# Antibody Fv variants against a cytochrome c oxidase subunit

The target is a seed plant subunit of cytochrome c oxidase, the terminal enzyme of the mitochondrial respiratory chain. Its site spans helices and adjoining loops, mixing aromatic, polar and charged residues.

Target sequence: MSDAPPMAEKPTIKVETTPGDWRFPSANQTKRCFTCYIEYNKCIEAKGEGSDECTKYAKCYRSLCPGEWIERWKEQRANGTFAGPL

Starting Fv: VH: QVQLVESGGGVVQPGRSLRLSCAASGFTFYYYSMHWVRQAPGKGLEWVAVILAFIDETYSVDSVKGRFTISRDNSKNTLFLQMNSLRAEDTAVYYCAKQDVSEDDNEWLEVWGQGTTVTVSS VL: QSVLTQPPSVSAAPGQKVTISCSGSSSNFERHAFSWYQQLPGTAPKLLIYDNNKRASGIPDRFSGSKSGTSTTLGITGLQTGDEADYYCGTVDSSLDSVVFGGGTKLTVL

Numbering is sequential along each chain. Binder residues carry VH or VL, and unprefixed residues belong to the target. Structures and outcomes are computed rather than measured, so every verdict on binding is a prediction.

Initially, the first two VH loops cover T30, K31, F34, W69, R72, W73, A83 and G84 and reach F24, while the third meets S26, A27 and N28.

## Mutant 1: VH F to Y at position 54, D to L at 105; VL D to V at 97

Before these edits, VH F54 rests against T30, K31 and F34, its backbone hydrogen-bonded to W73. VH D105 hydrogen-bonds to S26 and N28, and VL D97 grazes F24. The mutant greatly underperforms the start in silico and cannot be placed reliably. Leucine's inability to make those side-chain hydrogen bonds may contribute.

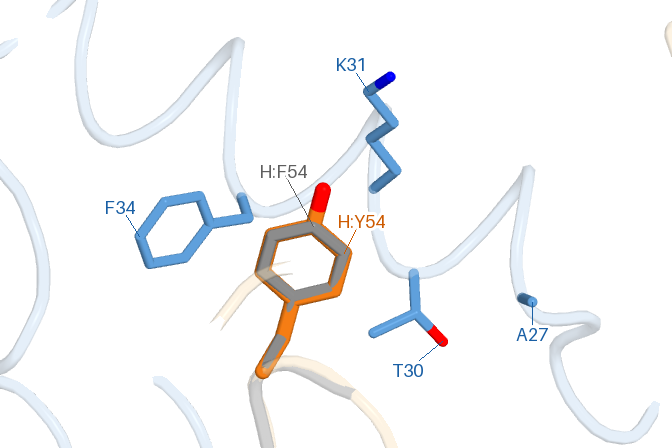
VH F to Y at position 54, overlaid on the earlier pose, with the old side chain gray, the new one orange and target A27, T30, K31 and F34 blue. Here and below, any dashes link polar atoms that lie close in one sampled model; the discussion ignores those that don't recur across predictions.

## Mutant 2: VL D to N at position 97

This edit neutralizes the aspartate that grazes F24. It is predicted to be helpful, and the mutant becomes the current lead. The pose shifts and VL N97 settles against F24, perhaps because an amide sits beside an aromatic ring more easily than a carboxylate does.

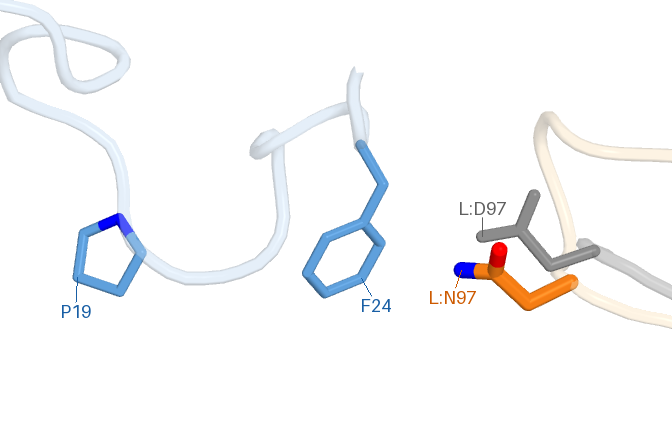
VL D to N at position 97, near P19 and F24.

## Mutant 3: VH F to P at position 54, E to L at 57, V to K at 101, E to D at 107

VH F54 covers T30, K31 and F34, VH E57 forms a salt bridge with R72, VH V101 contacts A27 and N28, and VH E107 brushes A27. Replacing them is predicted to be very harmful. No dependable pose emerges, plausibly because both the ring and the salt bridge are gone.

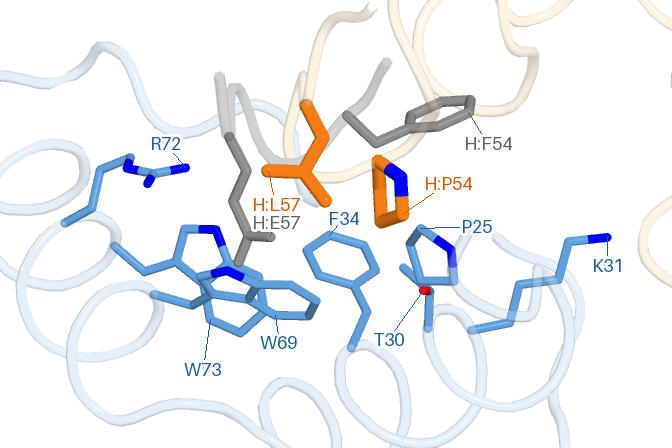
VH F to P at position 54 and E to L at 57, near F34, W69 and R72.

## Mutant 4: VH Y to F at position 30, I to M at 55, E to R at 57; VL N to Y at 97

VH Y30 lies on F34, A83 and G84 and hydrogen-bonds to the A83 backbone. VH I55 meets W69, VH E57 pairs with R72, and VL N97 touches F24. The mutant is expected to be a far weaker binder. Its placement is uncertain, but repulsion between the new arginine and R72 is one possible cause.

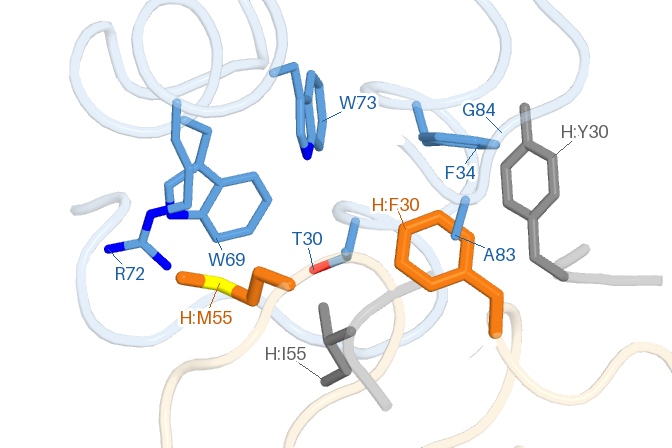
VH Y to F at position 30 and I to M at 55, near F34, W69 and A83.

## Mutant 5: VH Y to D at position 31, V to Q at 101, E to R at 107

VH Y31 leans on K31, VH V101 on A27 and N28, and VH E107 lightly on A27. The mutant underperforms severely in silico. Without a trustworthy pose, contacts cannot identify the edit responsible.

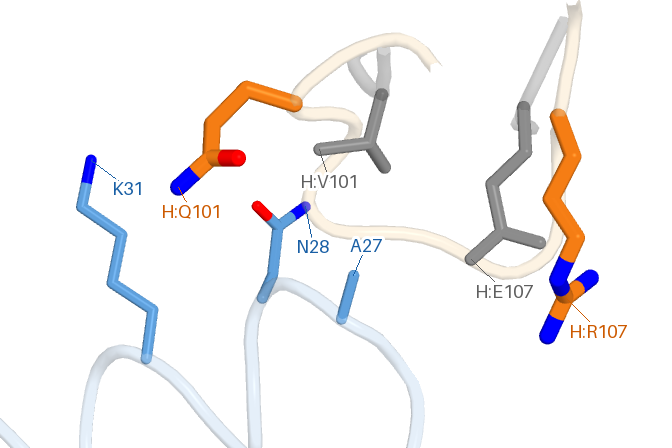
VH E to R at position 107 and V to Q at 101, overlaid on the earlier pose near A27, N28 and K31.

## Mutant 6: VH Y to R at position 30, I to R at 55, D to S at 105

Arginines replace residues lying against F34 and W69, and serine replaces the partner of S26 and N28. The combination is predicted to be very harmful and yields no reliable complex. Burying charge against largely nonpolar surfaces may be costly.

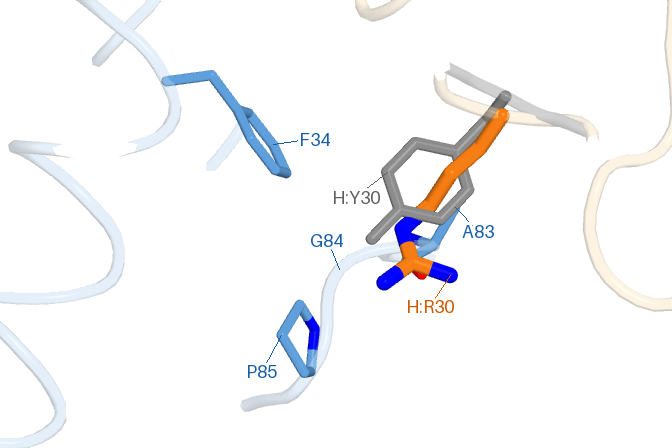
VH Y to R at position 30, overlaid on the earlier pose near F34, A83 and G84.

## Mutant 7: VH Y to F at position 30, A to G at 53, I to L at 55, E to L at 103

VH Y30 covers F34, A83 and G84, and VH I55 meets W69, whereas VH A53 and VH E103 only skim T30 and N28, respectively. A much weaker binder is expected. The pose is unresolved, though glycine's flexibility and leucine's different branching could together unsettle the second VH loop.

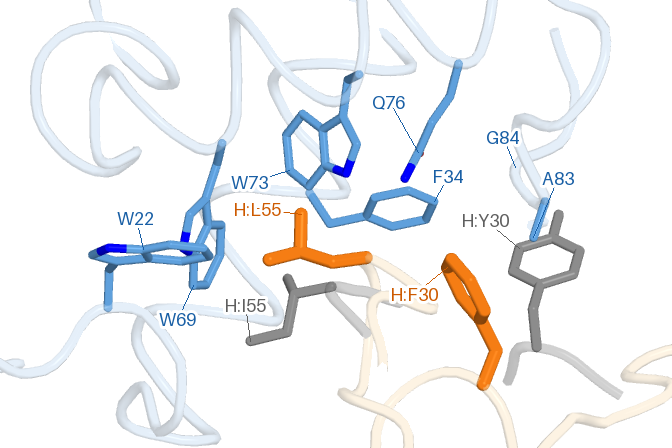
VH I to L at position 55 and Y to F at 30, near F34, W69 and W73.

## Mutant 8: VL S to E at position 95

Glutamate replaces a serine with no lasting target contact. The mutant underperforms the current lead in silico. The pose moves, but VL E95 finds no steady partner either, so contacts leave the result unexplained.

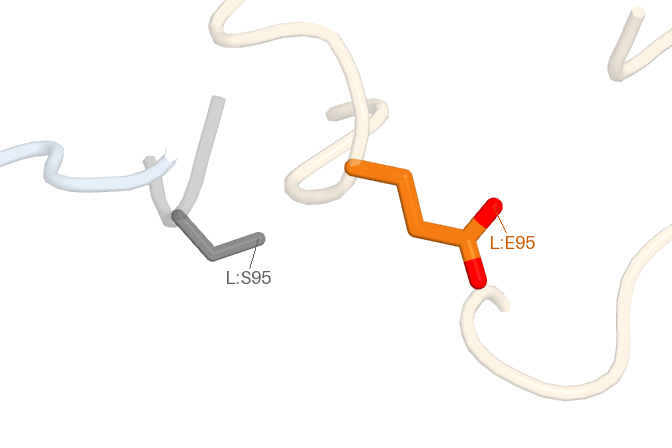
VL S to E at position 95, with the old binder overlaid on the new pose and no target residue near enough to draw.

## Mutant 9: VH F to Q at position 54, S to N at 102; VL N to W at 97

VH F54 sits on T30, K31 and F34, the VH S102 backbone hydrogen-bonds to N28, and VL N97 contacts F24. These edits are predicted to be strongly harmful, leaving no credible pose. Losing the ring at VH 54 is a plausible contributor, as in mutant 3.

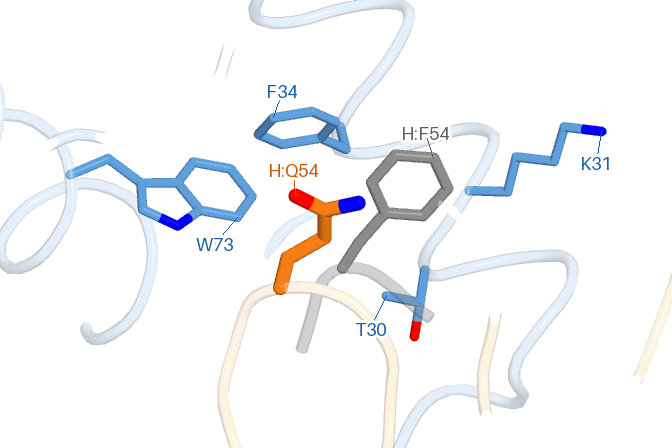
VH F to Q at position 54, near T30, K31, F34 and W73.

## Mutant 10: VL S to K at position 94

Lysine replaces another serine without a persistent target partner. The mutant is expected to be a weaker binder. VL K94 gains no stable contact, and the shifted pose separates VH Y59 from F24, suggesting an indirect cost.

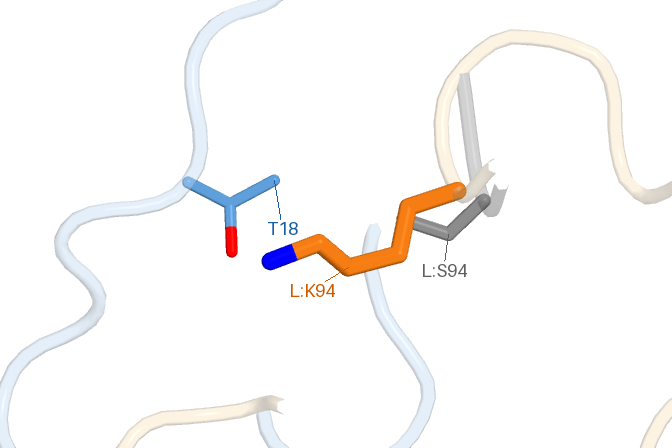
VL S to K at position 94 near T18, with the old binder overlaid on the new pose.

## Mutant 11: VH S to T at position 102

The edit adds a methyl group to a residue whose backbone hydrogen-bonds to N28. In silico, the mutant underperforms by a wide margin. That bond survives and the VH E103 backbone also bonds to N28, but the pose shifts and VH Y59 leaves F24. The loop may accommodate branching poorly, although the contacts do not explain so large a loss.

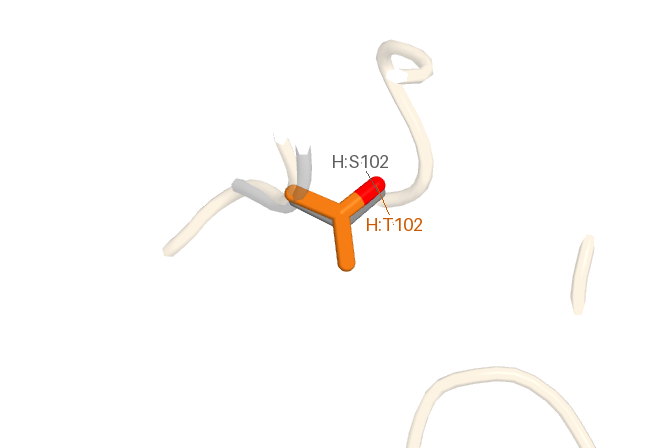
VH S to T at position 102, with the old binder overlaid on the new pose and no target residue within drawing range.

## Mutant 12: VH Y to F at position 30, Y to D at 31, S to P at 33, E to I at 57

VH Y30 contacts F34, A83 and G84, VH Y31 meets K31, VH S33 has no regular partner, and VH E57 pairs with R72. The set is predicted to be harmful. In an altered pose, VH F30 keeps F34 and A83, VH D31 disengages, VH P33 grazes A27 and VH I57 rests on W69. VH D56 takes over the R72 salt bridge, while VH I55 loses its backbone bond there. The new contacts apparently fail to offset the losses.

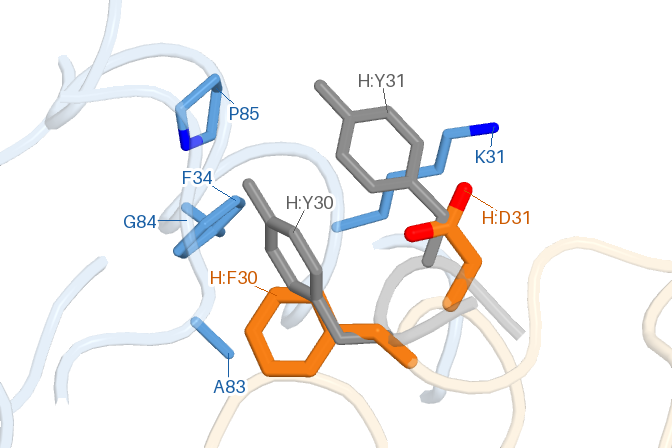
VH Y to F at position 30 and Y to D at 31, near K31, F34 and A83.

## Mutant 13: VH E to D at position 57; VL S to K at 94, N to D at 97

VH E57 pairs with R72 but lies near the similarly charged E68. VL S94 has no steady partner, and VL N97 rests on F24. The mutant outperforms in silico and becomes the current lead.

As the pose shifts, VH D57 keeps the salt bridge while clearing E68. VL K94 lies against W22 and makes a backbone-to-backbone hydrogen bond with R23, which also forms a salt bridge with VL D97. Since the lysine alone underperforms, its value probably depends on the accompanying edits.

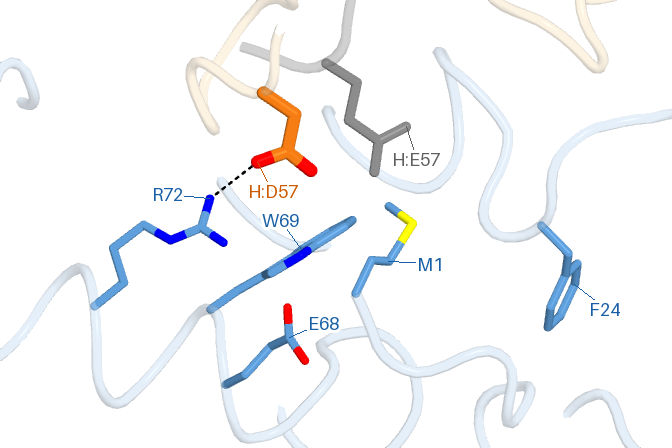
VH E to D at position 57, near E68, W69 and R72.

## Mutant 14: VH Y to F at position 30, F to Y at 54; VL K to S at 94, D to N at 97

The VH edits alter two rings that meet F34, and the VL edits revert the residues engaging W22 and R23. The mutant is expected to be a stronger binder and takes over as the current lead.

Both rings keep their partners, and VH Y31 moves from K31 to F34. The reverted VL residues release W22 and R23, with VL N97 just brushing F24. A better aromatic fit around F34 may outweigh those losses, but no single edit can be credited.

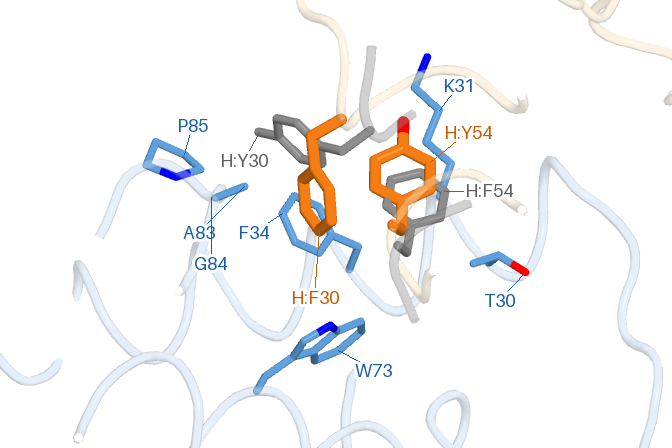
VH F to Y at position 54 and Y to F at 30, near K31, F34, W73 and A83.

## Mutant 15: VH I to L at position 55

The isoleucine rests on W69, with its backbone hydrogen-bonded to R72. Exchanging it for its isomer is predicted to be harmful. Leucine retains both interactions and adds T30 and W73, so lost contacts are no explanation. Isoleucine's branching near the backbone may suit the loop better.

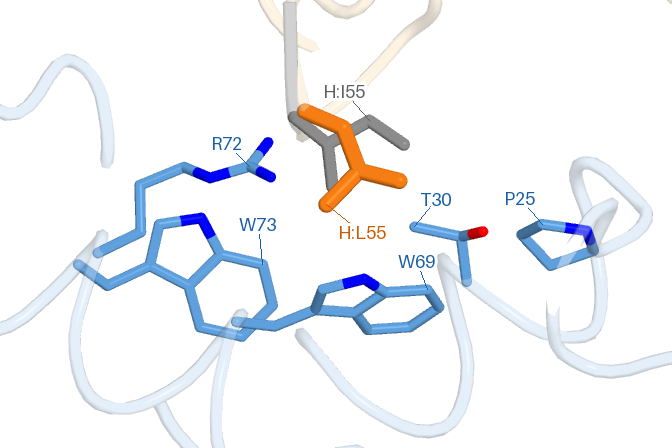
VH I to L at position 55, near T30, W69, R72 and W73.

## Mutant 16: VH Y to Q at position 54, I to V at 55, D to R at 105

VH Y54 covers T30, K31 and F34, VH I55 meets W69, and VH D105 bonds to S26 and N28. The mutant underperforms drastically in silico, with no convincing placement. Reduced nonpolar surface and the reversed charge could both contribute.

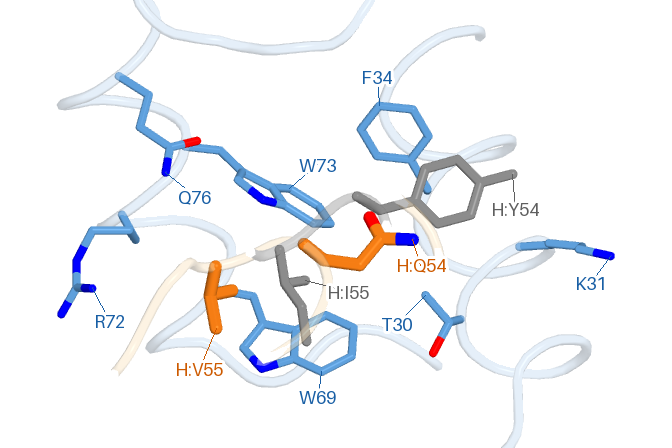
VH Y to Q at position 54 and I to V at 55, near F34, W69 and W73.

## Mutant 17: VH D to E at position 57

This edit lengthens the acid paired with R72, which in the current lead again lies near E68. A weaker binder is expected. Glutamate keeps both neighbors and adds a hydrogen bond to W69 as the pose shifts. The contacts give no clear cause, though the shorter acid may hold R72 with better geometry.

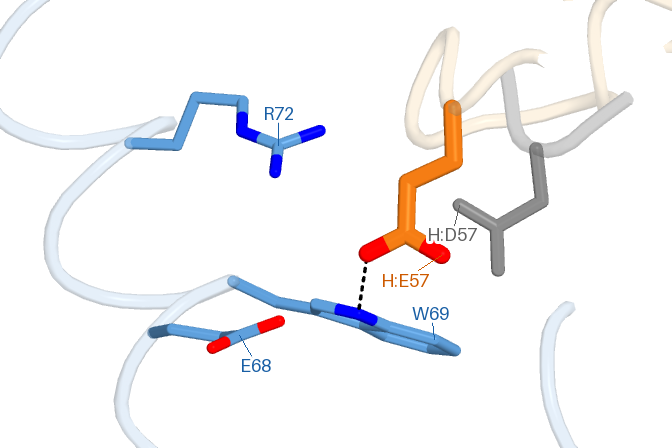
VH D to E at position 57, near E68, W69 and R72.

## The final design

Mutant 14 ranks highest and is expected to be a far stronger binder than the start, with moderate confidence in its modeled interface. It carries VH Y to F at position 30, F to Y at 54 and E to D at 57, plus VL D to N at 97.

Final Fv: VH: QVQLVESGGGVVQPGRSLRLSCAASGFTFFYYSMHWVRQAPGKGLEWVAVILAYIDDTYSVDSVKGRFTISRDNSKNTLFLQMNSLRAEDTAVYYCAKQDVSEDDNEWLEVWGQGTTVTVSS VL: QSVLTQPPSVSAAPGQKVTISCSGSSSNFERHAFSWYQQLPGTAPKLLIYDNNKRASGIPDRFSGSKSGTSTTLGITGLQTGDEADYYCGTVDSSLNSVVFGGGTKLTVL

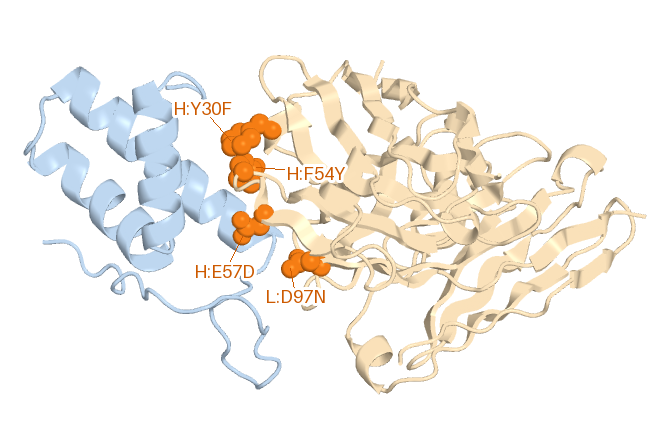
The final complex, with the target pale blue, the binder pale orange and side chains that differ from the start as orange spheres.

## What the target wants from a binder

The predictions favor an interface carried by VH. Aromatic residues at VH 30, 31 and 54 gather around F34, with framework VH N74 against A83. Isoleucine is favored over leucine at VH 55 beside W69, and aspartate over glutamate at VH 57 opposite R72. Around S26 and N28, the favored design keeps valine at VH 101, unbranched serine at VH 102 and a hydrogen-bonding aspartate at VH 105. At the edge, asparagine suits VL 97 near F24.

Single edits argue against threonine at VH 102, glutamate at VL 95 and an unaccompanied lysine at VL 94. Combined edits argue, less specifically, against removing the rings at VH 30, 31 and 54 or the acids at VH 57 and 105. Even conservative edits that add contacts can lower predicted binding, so side-chain length and branching deserve as much attention as chemical class.